The target is a terminase from Vibrionaceae, possibly a single domain of it.

Target sequence: MTPIDWLGVETEYRKGVESNRKIAKTYGISEAAIRRQAKKHGWVRDNGQVKRERVRAHFAGIALPDVEDQPEAVVEAIEQAASDDIRDMDIGLDNARLALGLVNKTLRDLMANEQACRLLMADAKNLKLLTETNRLNIDIIRKIRGLDEPGGQEREMSEAEIDARIAELRKKL

Starting binder: SEKEILEMVVKSLKNVLKILKNILKKAKGDPSAKDLVKMLEKFIDIFENMKDILEDQIKEIDDADDDN

Computed backbone of the complex, before any changes:
Amino acid sequence: MTPIDWLGVETEYRKGVESNRKIAKTYGISEAAIRRQAKKHGWVRDNGQVKRERVRAHFAGIALPDVEDQPEAVVEAIEQAASDDIRDMDIGLDNARLALGLVNKTLRDLMANEQACRLLMADAKNLKLLTETNRLNIDIIRKIRGLDEPGGQEREMSEAEIDARIAELRKKL
Amino acid sequence: SEKEILEMVVKSLKNVLKILKNILKKAKGDPSAKDLVKMLEKFIDIFENMKDILEDQIKEIDDADDDN
Repeated sequence: MTPIDWLGVETEYRKGVESNRKIAKTYGISEAAIRRQAKKHGWVRDNGQVKRERVRAHFAGIALPDVEDQPEAVVEAIEQAASDDIRDMDIGLDNARLALGLVNKTLRDLMANEQACRLLMADAKNLKLLTETNRLNIDIIRKIRGLDEPGGQEREMSEAEIDARIAELRKKL
Repeated sequence: SEKEILEMVVKSLKNVLKILKNILKKAKGDPSAKDLVKMLEKFIDIFENMKDILEDQIKEIDDADDDN
């Protein structure tokens, strides 16, 4: 019987770099066991570390031969854009914003690569998925910003929307 | 809610993964696309890990709710 290295598991979990699936594989346990231990002992992940490591992994794995951009400058620009766009979101959604940024950047890079673009454009399934993904991403951003009000605007109701509501209420009188 | 937003992002990642895998399947049949294949495999690995991280967060939210 091999004792489980729960101290090692906790360390990796709190770092927030690897998913429970990868931690489970490394330590020979189940994902559910990790979740149960984390809940029982109050383990908390460092979301800032996960954001930084995901950005580094993205650019380390797909750097193009564009020598004008420095990896650190690109990482800072992505983190700045995510921070500026999220500002009022709690920390629990930082990974969601980062993932959306990575999706958009990756899709742009695919469209800029001639071979990838040809393969993407040659298959109607890919075009459909791209369209659905763009629509979904817009909907996600609206939800994050609290733009679920009628009219789909980022501000309070416009004067026209207020007038329309007043007119509708008057019909009930 | 936070859980709804996370679930929508996971769906977006799954769609991108489908696109990447579809392109990879065709690129593997072309010897001239060797560099593209390597790039696609790295993208897929990154997005699989990101998807898993978000799914972990969703399950953690579910576990907290089950405790009342």

All structures and binding effects described here are predicted by computation, and none has been measured in the lab.

## Step 1: S12->M + F47->L + M50->Q

In the binder's first helix, S12 touches target L136 and hydrogen-bonds to N137. In its second, F47 lies against target L102, V103 and T106, and M50 against A99.

Together the mutations are predicted to boost binding, and this becomes the baseline. M12 spreads across target L100, V103, T133, L136, N137 and I140. L47 gives up V103, while Q50 hydrogen-bonds to the backbone of N95 and lies along L98, A99 and L102. Fuller coverage of this largely nonpolar face may help, but no single mutation can take the credit.

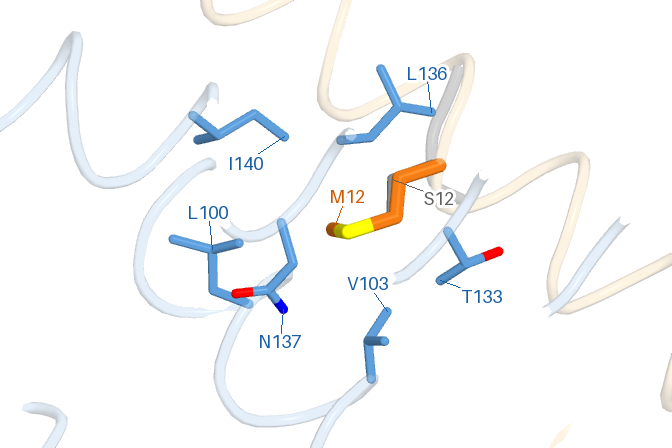
S12->M beside target L100, V103, T133, L136, N137 and I140, with the old side chain gray, the new one orange and target residues blue. Throughout, dashed lines are the polar contacts of just the one model drawn; a bond that most other predictions lack is treated as absent in the text.

## Step 2: F43->M

Binder F43, in the second helix, rests on target T106 and D109.

The modelled interface improves, so M43 is carried forward. It keeps those partners and reaches target L110, while binder M39 picks up target N113. A flexible chain probably follows this helical surface better than a rigid ring.

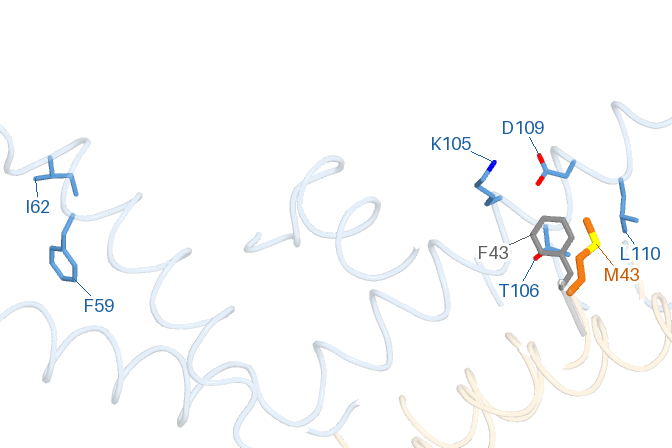
F43->M near target T106, D109 and L110.

## Step 3: D65->E

D65, near the binder's C-terminus, makes no lasting contact with the target.

Predicted binding is essentially unchanged, and the baseline stands. E65 finds no partner either, so the extra methylene presumably has nothing to act on.

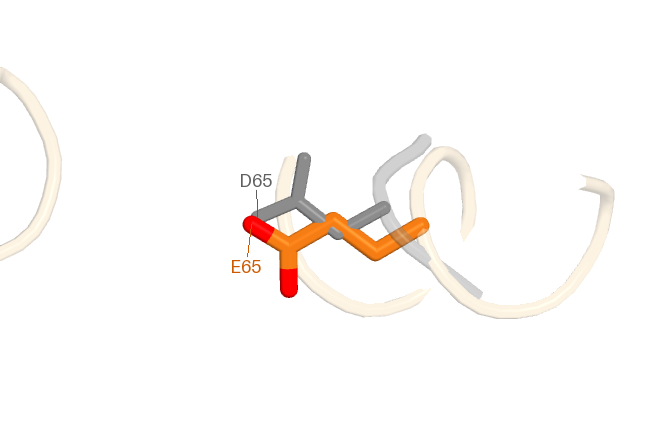
D65->E, with no target residue close enough to draw.

## Step 4: K18->E + N49->D + L54->K

Binder K18 lies against target L129, N49 against K22, and L54 against N95.

By the model, this variant is less likely to bind, and it is dropped. D49 forms a salt bridge with target K22, and E18 and K54 keep the old partners, but binder Q50 loses its backbone hydrogen bond. Putting lysine close to the nonpolar face may be costly, though the three effects cannot be separated.

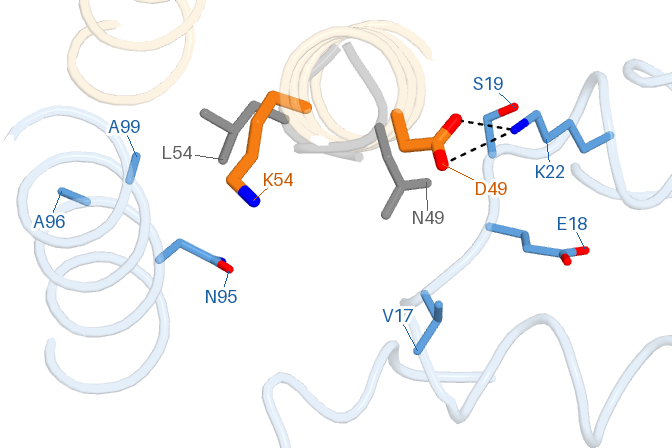
N49->D and L54->K near target S19, K22, N95 and A99.

## Step 5: L6->I + L36->E + D52->E

Binder L6 only grazes target G92 and A96, and L36 sits on Q115 and A116. D52 touches target S19 and pairs with R21.

The combination is predicted to destabilize the complex and is not kept. I6 remains marginal, and E52 retains the salt bridge while hydrogen-bonding to S19. E36 hydrogen-bonds to target N113 but leaves A116. One possibility is that the new bonds do not repay replacing an interface leucine with a charge.

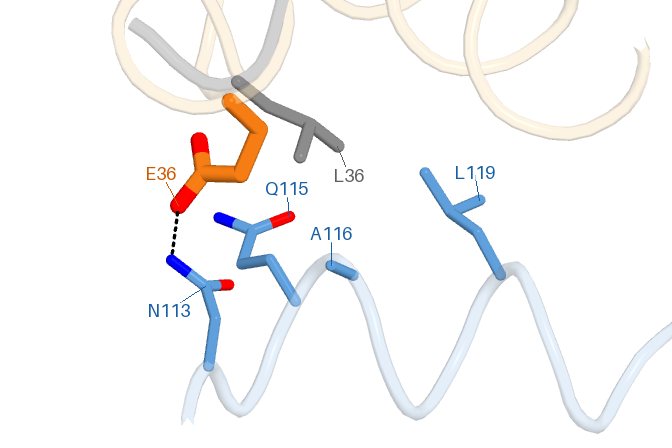
L36->E among target N113, Q115, A116 and L119.

## Step 6: L47->F + N49->Q + Q57->E

Binder L47 contacts target L102 and T106, and N49 touches K22. Q57 hydrogen-bonds to target N95 and the backbone of G92.

The modelled interface holds about level, leaving the baseline in place. F47 regains target V103, and Q49 hydrogen-bonds to K22 and the V17 backbone. E57 loses the G92 bond, and binder Q50 its bond to N95. Gains and losses may cancel.

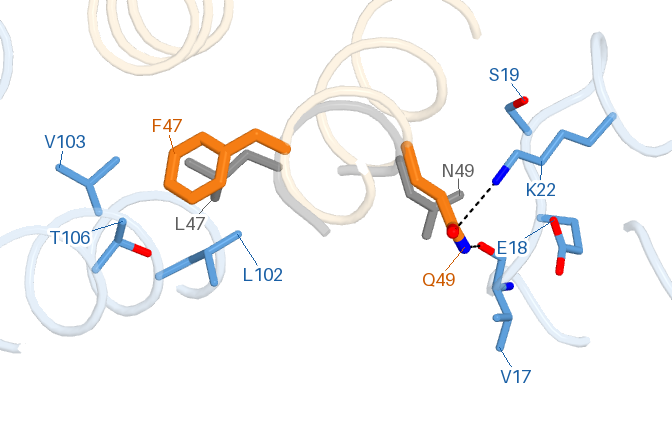
N49->Q and L47->F with target V17, K22, L102, V103 and T106.

## Step 7: Q50->K

Binder Q50 bonds to the backbone of target N95 and lies along L98, A99 and L102.

Lysine is predicted to diminish binding, so glutamine stays. K50 keeps A99 and L102 but loses L98 and the hydrogen bond. It probably pays to bring a charge onto a nonpolar patch without an acidic partner.

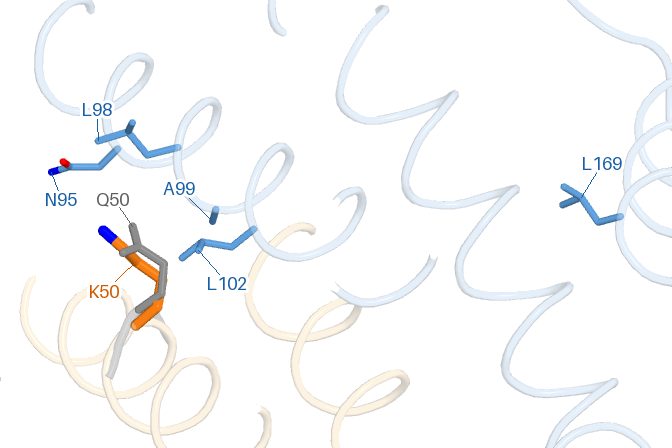
Q50->K beside target N95, L98, A99 and L102.

## Step 8: Q57->E + D63->E + D67->N

Along the end of the second helix, binder Q57 bonds to target G92 and N95, D63 brushes R35 and K39, and D67 forms a salt bridge with K39.

The modelled interface deteriorates, and the baseline is retained. E57 and E63 gain salt bridges to target R45 and R35, respectively, but the G92 bond and the K39 bridge disappear. Exposed ion pairs often contribute little, which may be why the new ones do not compensate.

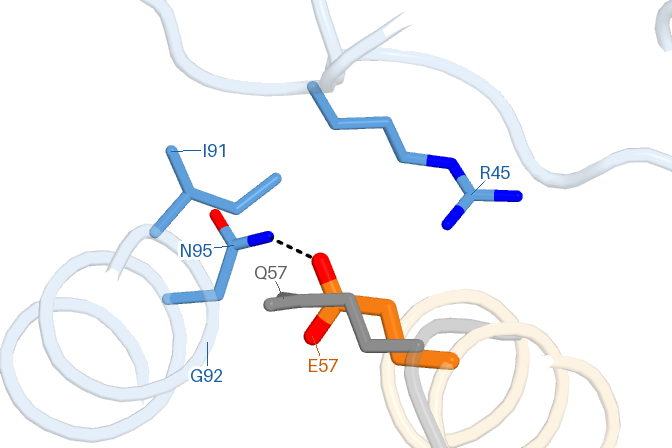
Q57->E near target R45, G92 and N95.

## Step 9: Q57->E

Here the mutation comes alone, replacing the binder amide that links target N95 and the G92 backbone.

The design is less likely to bind, by the model, and Q57 remains. E57 holds N95 but again loses G92. Glutamine can donate a hydrogen bond to a backbone carbonyl and a carboxylate cannot, which is the likely reason. The accompanying mutations in step 6 may have masked this cost.

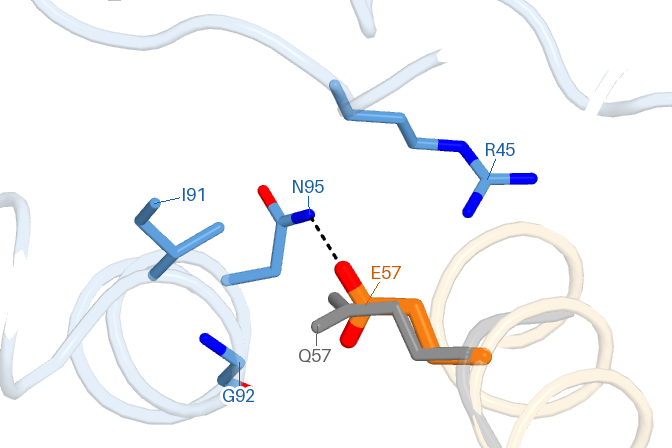
Q57->E with target R45, I91, G92 and N95.

## Step 10: L54->F

Binder L54, in the second helix, leans on target N95.

The prediction is a less stable complex, so leucine is kept. F54 gains no new partner, while the binder's first helix rearranges its contacts: I5 leaves target I144, V9 leaves I140 and M12 leaves T133, and new contacts appear around N95 and A99. The bulky ring may disturb how both helices sit.

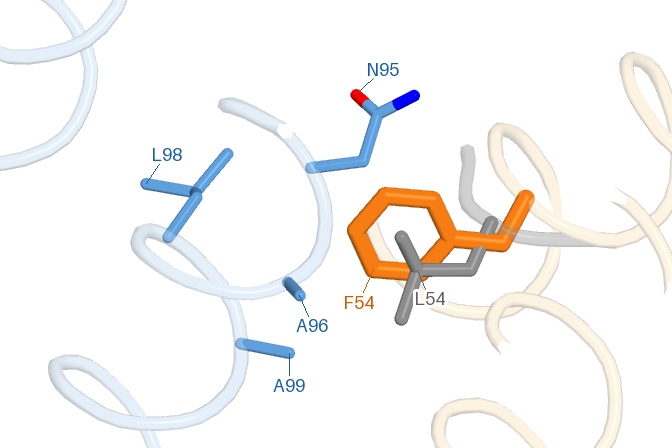
L54->F next to target N95, A96, L98 and A99.

## Step 11: L13->A

Binder L13, midway along the first helix, touches target A99.

Modelled binding diminishes, and the mutation is discarded. A13 scarcely reaches target V103, binder M12 and V16 both lose that residue, and Q50 loses its backbone bond. Despite new contacts elsewhere, this suggests that leucine's bulk supports the packing around it.

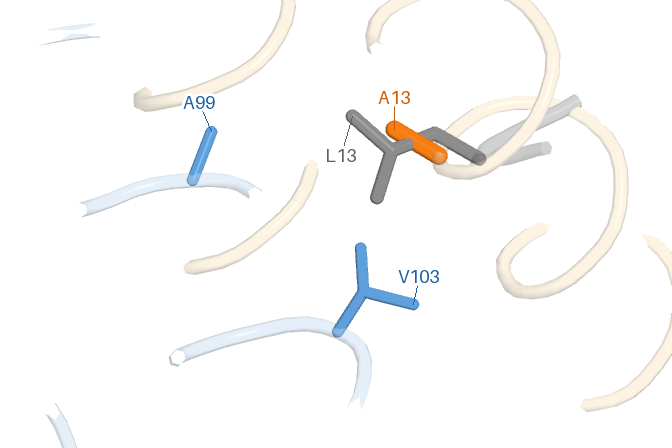
L13->A facing target A99 and V103.

## Step 12: M12->S + A33->M + Q50->M

Binder M12 covers the target patch between L100 and I140, A33 in the connecting loop skims Q115, and Q50 bonds to the N95 backbone.

By the model, this variant is about as likely to bind as the baseline, which stays. S12 retreats to target L136 and N137, M33 reaches L119, and M50 covers L98, A99 and L102 without the hydrogen bond. The new loop contact might offset losses, but neither M12 nor Q50 looks indispensable.

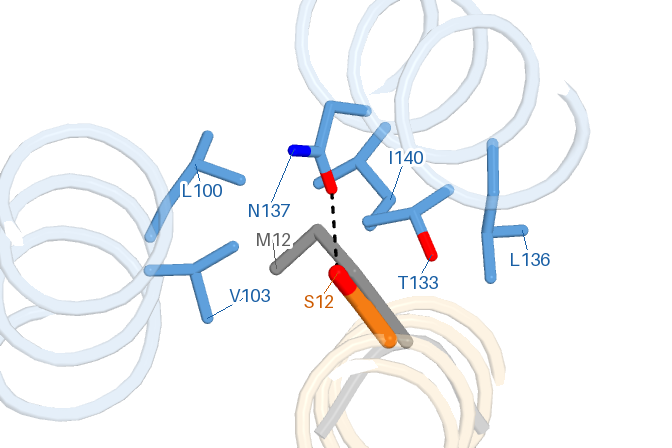
M12->S among target L100, V103, T133, L136, N137 and I140.

## Step 13: L6->Q + L47->V + N49->L

Binder L6 is at the fringe near target G92 and A96, L47 meets L102 and T106, and N49 meets K22.

The predicted stability of the complex hardly moves, and nothing is carried forward. Q6 and L49 make only glancing contact, and V47 keeps just target L102. These positions seem tolerant, at least in this combination.

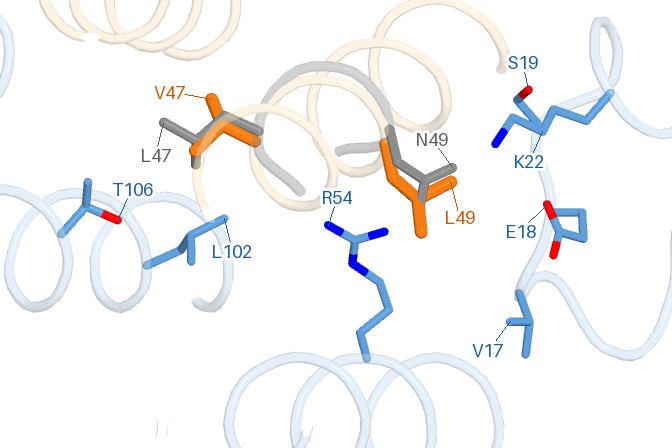
N49->L and L47->V near target E18, K22, L102 and T106.

## Step 14: Q50->L

Binder Q50 combines its bond to the target N95 backbone with packing along L98, A99 and L102.

With leucine the modelled interface deteriorates, so Q50 stays. L50 touches N95, L98 and A99, but loses L102 and cannot make the hydrogen bond. Methionine also lacked that bond and was tolerated alongside other mutations, so leucine's shorter, branched shape may matter too.

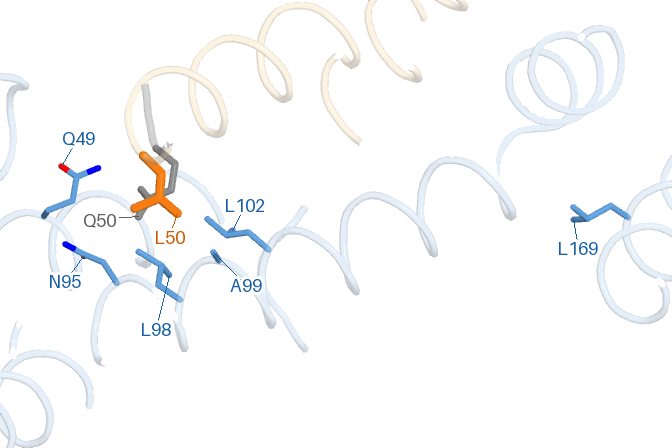
Q50->L beside target N95, L98, A99 and L102.

## Step 15: E4->Y + I23->F + I53->L

Binder E4 forms a salt bridge with target K143, I23 sits on L119 and L120, and I53 rests on E18 and S19.

This set is predicted to diminish binding and is left behind. Y4 still touches K143 but without charge pairing, F23 adds target L110 and A116, and L53 keeps the same partners. The lost salt bridge or crowding by the new ring could be responsible, but the contacts do not settle it.

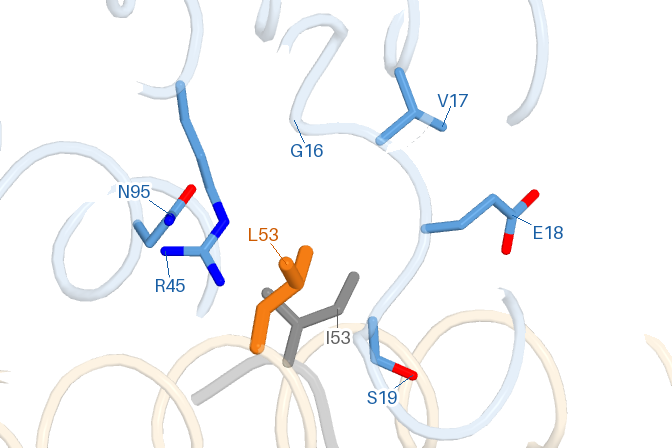
I53->L near target V17, E18, S19 and R45.

## Step 16: M12->I

Binder M12 spans target L100, V103, T133, L136, N137 and I140.

The model finds no clear change in binding, and methionine is retained. I12 misses L100 and I140 but holds the rest, while binder V9 trades I140 for L100. The patch appears to accept different nonpolar shapes.

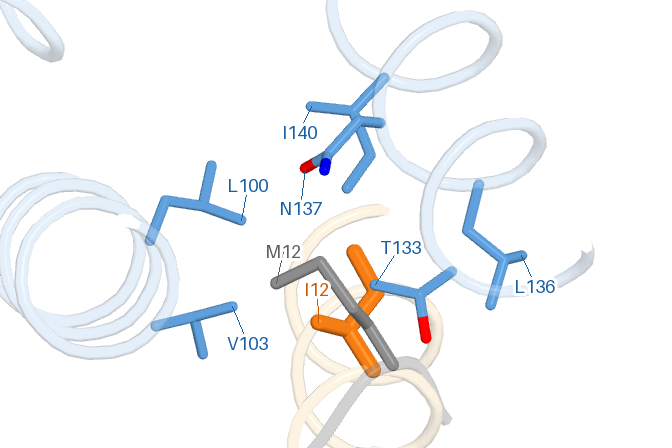
M12->I with target L100, V103, T133, L136, N137 and I140.

## The final design and what the target wants

The best design is the baseline from step 2, carrying S12->M + F43->M + F47->L + M50->Q. It is more likely to bind than the start, by the model, and its interface is predicted with confidence.

Final binder: SEKEILEMVVKMLKNVLKILKNILKKAKGDPSAKDLVKMLEKMIDILENQKDILEDQIKEIDDADDDN

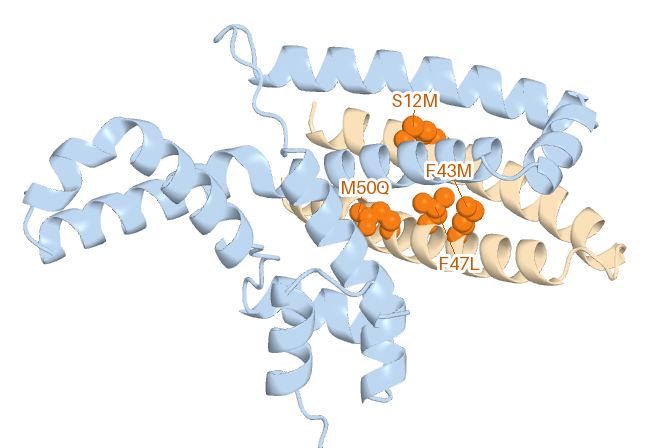
The final complex, with the target pale blue, the binder pale orange and side chains that differ from the start as orange spheres.

The predictions favor two helices laying aliphatic side chains across the target's nonpolar face, from L93 to L110 and L129 to L147. Binder I5, M8, V9, M12, L13, V16, I19, L20 and I23 supply one side, and L36, M43, I46, L47 and L54 the other. The clearest preferences are methionine over phenylalanine at 43, leucine over alanine at 13, and leucine over phenylalanine at 54. Positions 12 and 47 allow more variety.

Beside target G92 and N95, the model favors neutral hydrogen-bond donors, namely glutamine at binder 57 and 50, although methionine at 50 may serve. Binder E4, D52, D56, E60 and D67 pair with the target's basic residues around the edge, but variants with new salt bridges brought no predicted gain. The substitutions to avoid are charges at 50 or 57, leucine at 50, a small residue at 13 and a bulky ring at 54.